The starting design is an 85-residue helical minibinder, and the prediction cannot place it reliably on its target, known here only as a conserved protein.

Target, possibly a single domain: MNTVEKLLALDAGRLEMPNKEVTLKLGKLGGAKVTFLCKAVSPEKMAKIQDNLIEISKKGNIQGTNMGKNKVLTVMEGCSDTFRNKDLLEHFNAPTPKELINKLLLAGEIDELYNTINELNGYEQDEEEEEEIKNL

Starting design: GMSMREMFKELLKQLAKQAKDPKVKKILEKLIERVADAGKNSKKIFQLFNSNDRLQKAARRKAARRRGGDGDDDRDRDRRRRRRN

The predicted pose of the binder on its target:
């Protein structure tokens, strides 16, 4: 059975984004345990998030990466049921979901949600370099 | 314009030139080769972005360990950090 035949045999109603709950002890809220529903982010949305990863100066020089912004945007899209909730935005006086994320979460907590969403997106770590990095 | 892949490869070269730790420099040189081998594979390029991010964080922690030494010149600050974590 070739790839096209296999895909035609699968029920289209099985299409859904992978998801996972993550419980964090929020350092800014005294260690309160909060559970976040994380969902995979579509390839189209991820491509738009990644378009501006490299910082370029007005003169065209490469300045660095926008990795922090990339992570916040990924969390915003992957946990959108939480961070786009209008009642939460009002409660924490955050005019945007990005500001809500930065108000509620420490950088390491953002990293945990980001890593979960990347796993759900199907991204893998290369174990060779990752082991060397871990042992620095 | 340069493509995202080419811009990332150039960034890694700049980081490798500036790296003071020879182990960090060697890992960066491996990442540069991995970007070249990935070609236009966006998934592999994004994985390499994440590897570089973890590398830079690890390099900063290693530099901080060598400079500061745990608790020889700021023991009180060290205890406050442990209690908050």
């Amino acid at each position: 059975m070739n790839t096209v035949e296999k895909l035609l045999a699968l029920d289209a109603g099985r299409l859904e984004m992978p998801n996972k709950e993550v419980t964090l002890k929020l350092g800014k809220l005294g260690g309160a345990k909060v559970t976040f529903l994380c969902k995979a982010v579509s390839p189209e949305k991820m491509a738009k998030i990644q378009d501006n990863l490299i910082e370029i100066s007005k003169k065209g020089n490469i300045q660095g990466t926008n990795m922090g912004k990339n992570k916040v945007l990924t969390v915003m899209e992957g946990c959108s049921d939480t961070f786009r909730n209008k009642d939460l935005l009002e409660h924490f006086n955050a005019p945007t979901p990005k500001e809500l994320i930065n108000k509620l979460l420490l950088a390491g907590e953002i990293d945990e949600l980001y890593n979960t969403i990347n796993e759900l997106n199907g991204y893998e770590q290369d174990e060779e370099e990752e082991e060397e990095i871990k042992n620095l | 314009g340069m493509s995202m892949r080419e811009m990332f490869k150039e960034l890694l070269k700049q980081l490798a030139k500036q790296a003071k730790d020879p182990k960090v420099k060697k890992i960066l040189e491996k990442l540069i080769e991995r970007v070249a081998d990935a070609g236009k594979n966006s998934k592999k390029i994004f994985q390499l972005f994440n590897s570089n991010d973890r590398l830079q964080k690890a390099a900063r922690r290693k530099a901080a360990r060598r400079r500061g030494g745990d608790g020889d010149d700021d023991r009180d600050r060290d205890r406050r950090r442990r209690r908050r974590n």

All structures and binding outcomes here are computed, and none has been checked by experiment. Each variant alters the parent sequence, the best design so far. Swapped residues belong to the binder, and the residues they touch belong to the target.

Q: Take lysine in place of Glu10 in helix 1, with tyrosine in place of Arg54 and glutamine in place of Leu55 in helix 3, all without established contacts. Is this variant predicted to bind less well than the parent sequence?

A: Yes, less well. It too has no dependable pose, so contacts cannot say why.

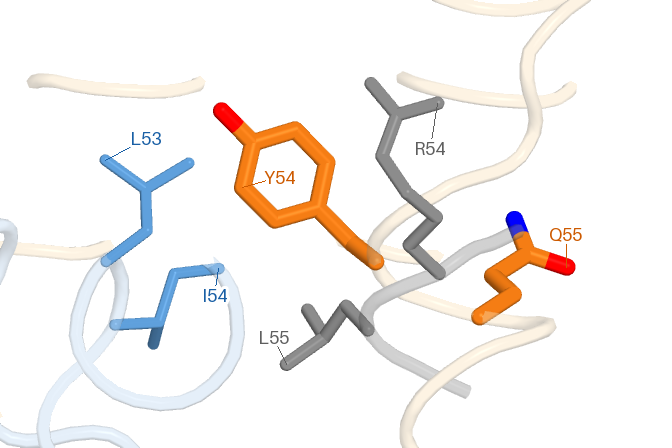
Tyrosine in place of Arg54 and glutamine in place of Leu55, overlaid near target Leu53 and Ile54, with old side chains gray, new ones orange and target residues blue. In every panel, a dashed line is a polar contact in that particular model; the discussion ignores those that don't recur across predictions.

Q: Helix 3, still unplaced, gets methionine in place of Phe46, leucine in place of Gln47, tyrosine in place of Phe49 and phenylalanine in place of Leu55. Would predicted binding be worse or better?

A: Worse. No trustworthy interface emerges to explain it.

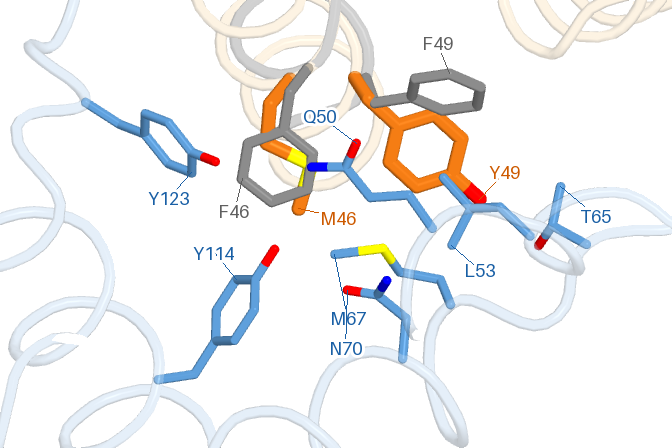
Methionine in place of Phe46 and tyrosine in place of Phe49, near target Leu53, Met67 and Tyr123.

Q: How would phenylalanine in place of Met4, isoleucine in place of Val24, aspartate in place of Arg34 and lysine in place of Arg65, spanning all three helices, change engagement?

A: Predicted engagement weakens, and the placement stays uncertain.

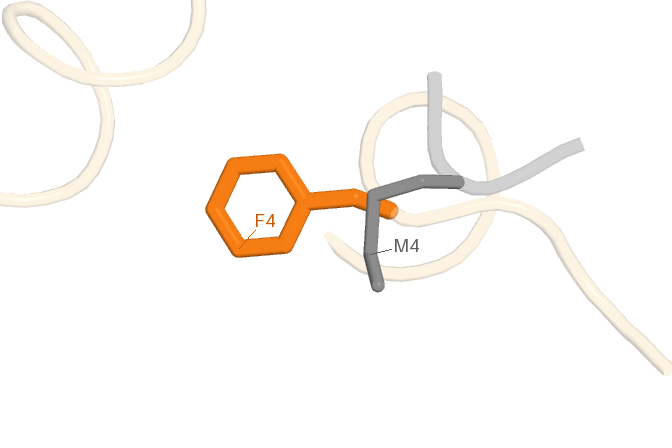
Phenylalanine in place of Met4, overlaid, with no target residue close enough to draw.

Q: With leucine in place of Lys9, leucine in place of Ile27 and isoleucine in place of Phe49, one per helix, is the variant expected to bind less well?

A: Yes, less well, again without a settled pose to interpret.

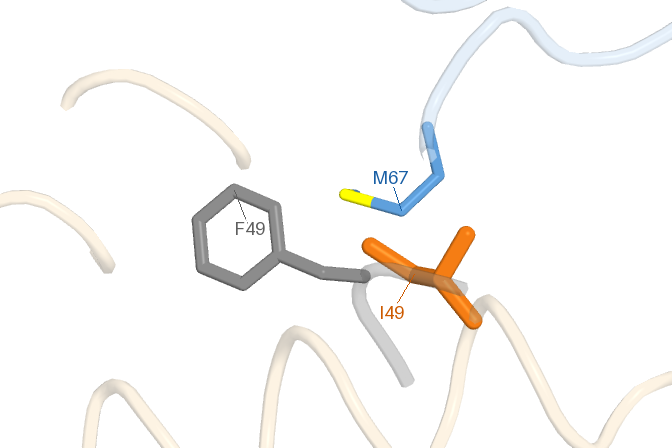
Isoleucine in place of Phe49, overlaid near target Met67.

Q: Would methionine in place of Asn50, alanine in place of Ser51 and glutamine in place of Lys57, all in helix 3, make binding worse or better?

A: Far better in the prediction, and this becomes the parent sequence. A clear pose appears, with Met50 against target Asn118 and Tyr123. Ala51 grazes Glu129, Glu130 and Ile133, while Gln57 brushes Lys71 and Asp111. Removing a positive charge near target Lys71 may help, as may alanine's preference for helices, but no swap is isolated.

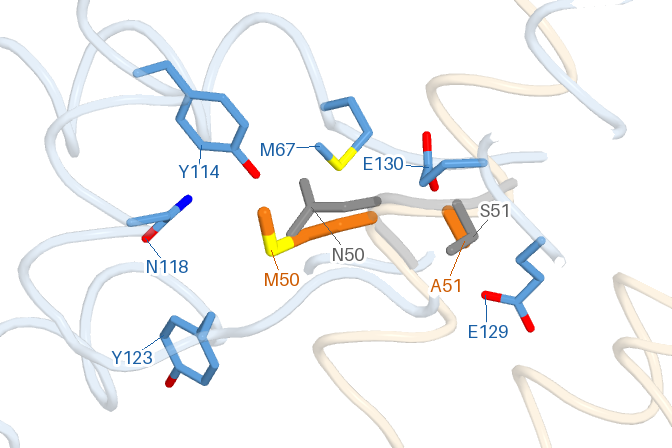
Methionine in place of Asn50 and alanine in place of Ser51, near target Asn118, Tyr123 and Glu130.

Q: Binder Leu11 touches Ile62, and Phe46 lies against Gln50, Leu53 and Tyr123. Gln47 hydrogen-bonds to the Glu124 backbone, and Arg54 forms a salt bridge with Glu130. How would glutamine in place of Leu11, leucine in place of Phe46, lysine in place of Gln47 and alanine in place of Arg54 change engagement?

A: Modelled engagement weakens greatly. Gln11 still reaches Ile62, but Leu46 keeps only Gln50, and both the hydrogen bond and the salt bridge vanish. Helix 3 probably loses much of its grip.

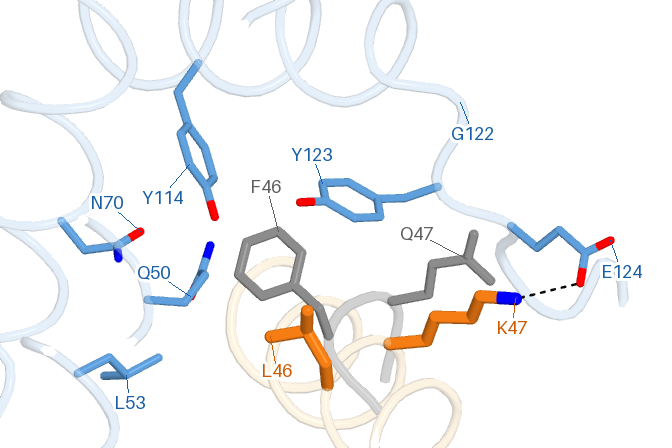
Leucine in place of Phe46 and lysine in place of Gln47, near target Gln50, Tyr123 and Glu124.

Q: Binder Met4 and Phe49 both cover Leu53 and Ile54, while Leu48 and Ala51 skim Glu129. With isoleucine in place of Met4, tyrosine in place of Leu48, histidine in place of Phe49 and arginine in place of Ala51, is predicted binding poorer?

A: Yes, far poorer, and the pose becomes unreliable. Bulkier side chains at 48 and 51 may crowd the interface, and histidine may suit the hydrophobic patch less well.

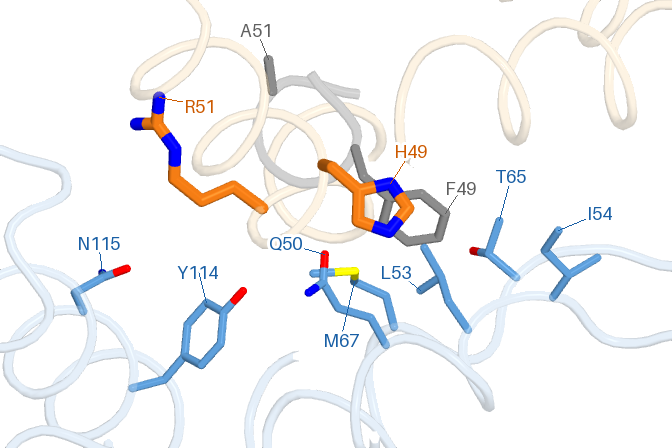
Histidine in place of Phe49 and arginine in place of Ala51, near target Leu53, Met67 and Tyr114.

Q: Arg34 in helix 2 pairs with Asp126, Glu128 and Glu129. Ile45 has no steady partner, Met50 meets Asn118 and Tyr123, and Ala51 grazes Glu130. Would lysine in place of Arg34, valine in place of Ile45, asparagine in place of Met50 and serine in place of Ala51 be worse or better?

A: Far worse for computed binding. Yet Lys34 keeps the salt bridges, Asn50 hydrogen-bonds to Tyr114, and Ser51 to Glu130. The contacts do not explain the drop.

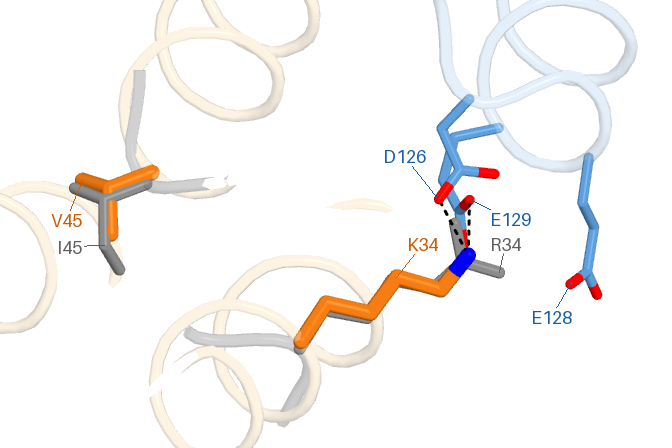
Lysine in place of Arg34 and valine in place of Ile45, with target Asp126, Glu128 and Glu129.

Q: Binder Phe46 rests on Leu53 and Tyr123, with Leu48 just reaching Glu129 and Gln57 just reaching Lys71. How would glutamate in place of Phe46, phenylalanine in place of Leu48 and leucine in place of Gln57 change engagement?

A: Predicted engagement falls sharply, leaving no clear pose. Putting a charge against largely nonpolar side chains is one plausible cost.

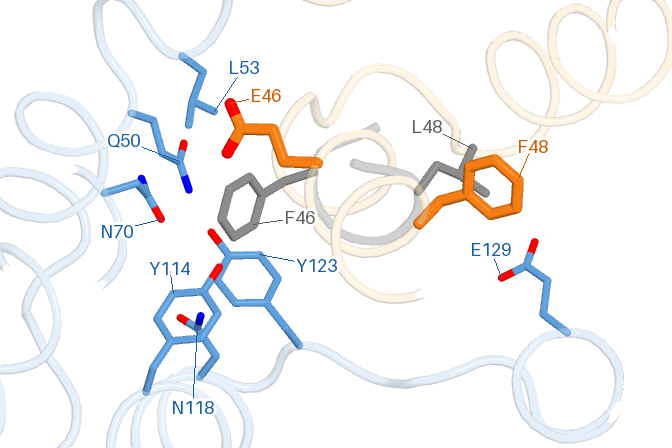
Glutamate in place of Phe46 and phenylalanine in place of Leu48, overlaid near target Leu53, Tyr123 and Glu129.

Q: Binder Phe8 touches Ile54, Gln14 brushes Ile62, Ala51 grazes Glu130, and Arg65 hydrogen-bonds to the Leu136 backbone. With methionine in place of Phe8, arginine in place of Gln14, glycine in place of Ala51 and methionine in place of Arg65, is weaker binding expected?

A: Yes, much weaker, and the placement becomes uncertain. Glycine may loosen helix 3, and methionine cannot donate arginine's hydrogen bond.

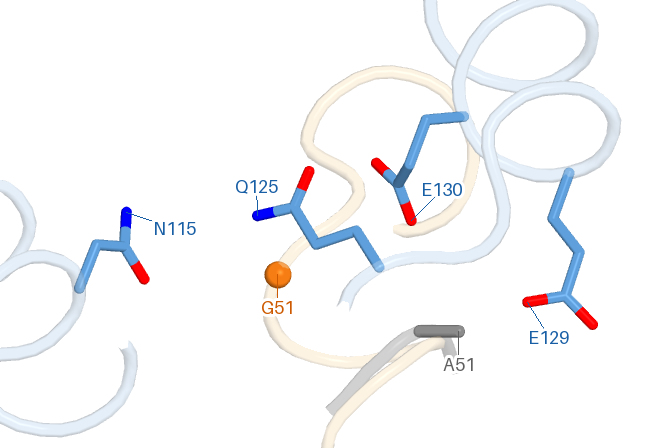
Glycine in place of Ala51, overlaid near target Gln125, Glu129 and Glu130.

Q: Suppose the same contacts at 8, 14 and 65 are altered along with the helix 2 salt bridges. Would leucine in place of Phe8, asparagine in place of Gln14, methionine in place of Arg34 and phenylalanine in place of Arg65 make predicted binding worse or better?

A: Far worse. Leu8, Asn14 and Phe65 find no lasting partners, and Met34 touches Asp126 and Glu129 without pairing their charges. These scattered losses probably add up.

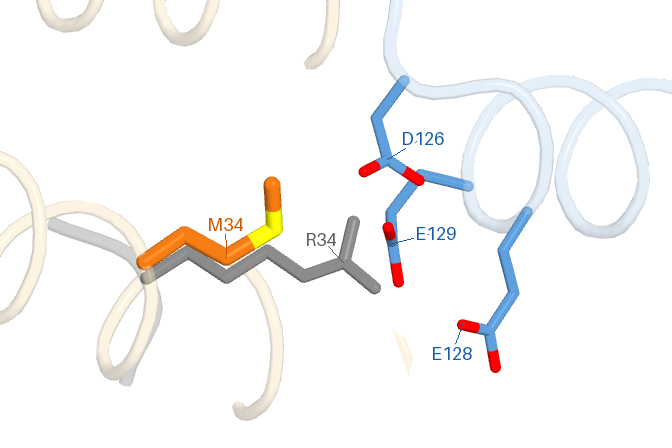
Methionine in place of Arg34, near target Asp126, Glu128 and Glu129.

Q: Met7 in helix 1 lies on Ile54 and Ile56, Glu29 in helix 2 has no steady contact, and Met50 meets Asn118 and Tyr123. How would lysine in place of Met7, lysine in place of Glu29 and asparagine in place of Met50 change engagement?

A: Computed engagement weakens greatly. Lys7 keeps both isoleucines and Asn50 hydrogen-bonds to Tyr114, but binder Gln47 loses its packing against Tyr123 and Glu124, which may contribute.

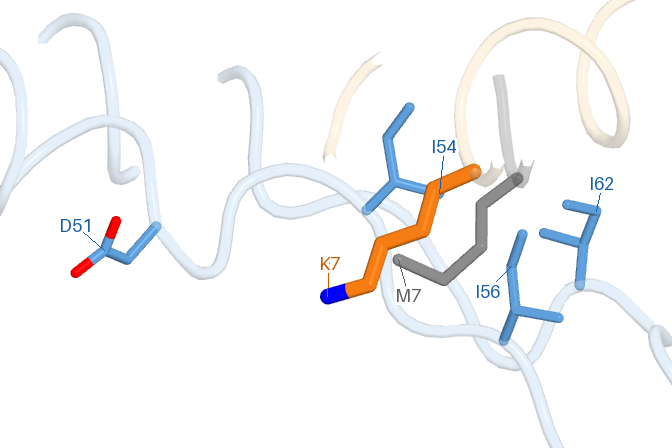
Lysine in place of Met7, near target Ile54 and Ile56.

Q: Binder Gln47 touches Tyr123 and Glu124, Phe49 spans Leu53, Ile54, Thr65 and Met67, and Met7 and Met50 sit as before. With lysine in place of Met7, glutamate in place of Gln47, isoleucine in place of Phe49 and asparagine in place of Met50, does the variant bind less well?

A: No, it is predicted to bind better, and it becomes the parent sequence. Glu47 keeps the packing and backbone hydrogen bond despite the like charge of target Glu124. Ile49 touches only Leu53, and binder Arg34 loses its bridge to Glu128, so the contacts hardly explain the gain. Because the previous variant also has Lys7 and Asn50, the difference between them lies in Glu47, Ile49, keeping Glu29, or some combination.

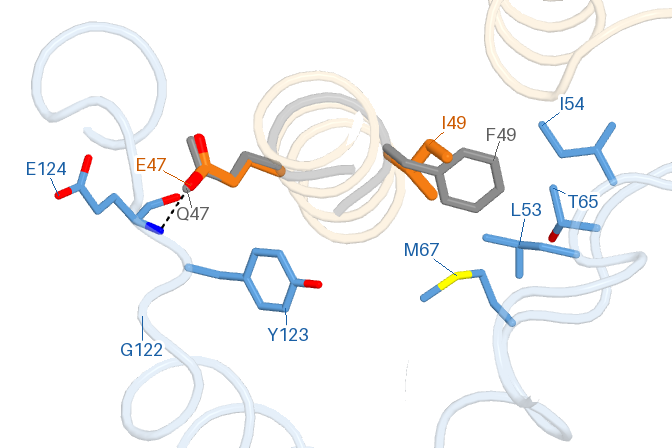
Glutamate in place of Gln47 and isoleucine in place of Phe49, near target Leu53, Tyr123 and Glu124.

Q: Binder Ile27 contacts Glu132 and Leu136, Arg34 bridges to Asp126 and Glu129, and Ala59 skims Leu136. Would valine in place of Ile27, phenylalanine in place of Arg34 and arginine in place of Ala59 be worse or better?

A: Predicted binding is far worse, with no dependable pose. Phenylalanine cannot form salt bridges, which may release helix 2 from this acidic stretch.

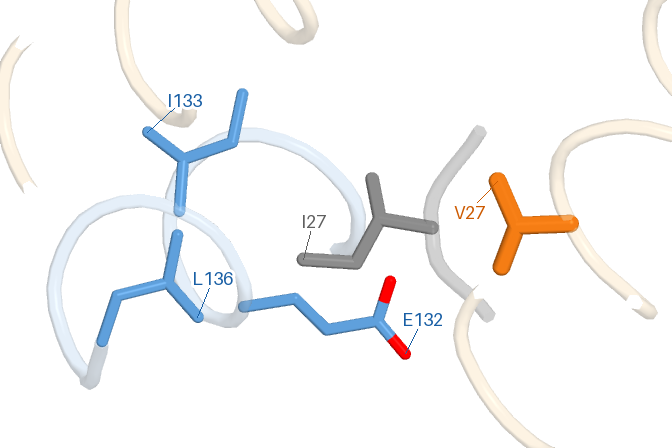
Valine in place of Ile27, overlaid near target Glu132, Ile133 and Leu136.

Q: Binder Lys7 lies on Ile54 and Ile56, Leu31 and more faintly Leu48 touch Glu129, and Leu55 meets Ile133. How would glutamine in place of Lys7, glutamate in place of Leu31, valine in place of Leu48 and tyrosine in place of Leu55 change engagement?

A: Modelled engagement drops steeply, and the pose is unresolved. Target Glu129 may repel Glu31, and tyrosine may be too large at 55.

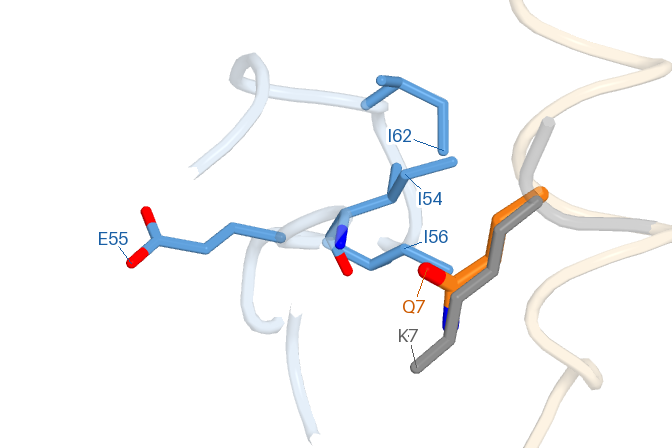
Glutamine in place of Lys7, overlaid near target Ile54 and Ile56.

Q: In helix 3, Asp53 touches Met67 and pairs with Lys71, while Leu48 grazes Glu129 and Leu55 meets Ile133. With methionine in place of Leu48, serine in place of Asp53 and methionine in place of Leu55, is predicted binding poorer?

A: Yes, far poorer, without a reliable placement. Losing the salt bridge is a likely cost, though the methionines may share the blame.

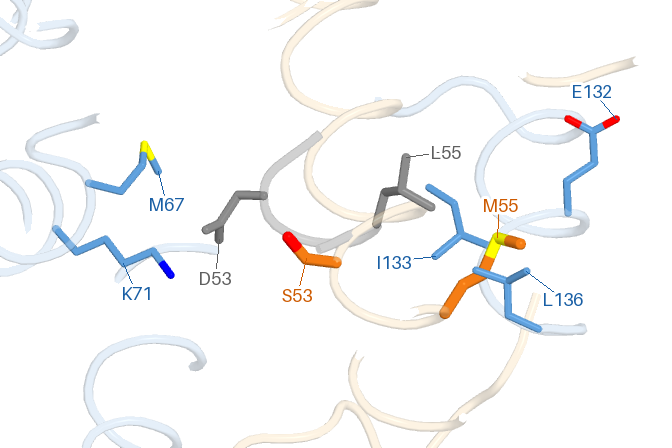
Serine in place of Asp53 and methionine in place of Leu55, overlaid near target Met67, Lys71 and Ile133.

The best design overall carries Lys7, Glu47, Ile49, Ala51 and Gln57, with its original Asn50 restored. It has a confidently modelled interface and is predicted to bind far better than the start.

Final design: GMSMREKFKELLKQLAKQAKDPKVKKILEKLIERVADAGKNSKKIFELINANDRLQQAARRKAARRRGGDGDDDRDRDRRRRRRN

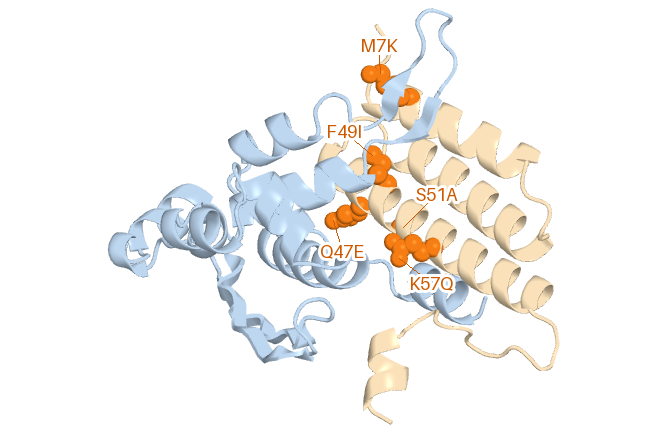
The final complex, with the target pale blue, the binder pale orange and side chains that differ from the start as orange spheres.

What, then, does this target want? Since swaps always come in groups, preferences at single positions are inferences. The predictions favor nonpolar cover for target Leu53, Ile54, Ile56 and Ile62, supplied by binder Met4, Phe8, Leu11, Ile49 and probably the carbon chain of Lys7. They also favor an aromatic Phe46 against target Leu53 and Tyr123, and aliphatic Ile27 and Leu55 against target Leu136 and Ile133, respectively.

Around that packing they favor complementary charges: binder Lys30, Arg34 and Arg54 facing the target's acidic run from Asp126 to Glu132, and binder Asp53 facing target Lys71. Binder Glu47, Asn50 and Arg65 add hydrogen bonds, while a small alanine at 51 and a neutral glutamine at 57 accompany both improvements. The changes to avoid, as far as these predictions go, are replacing the ring at 46, removing the salt bridges, placing an acid at 31, and disturbing Leu48, Ala51 or Leu55.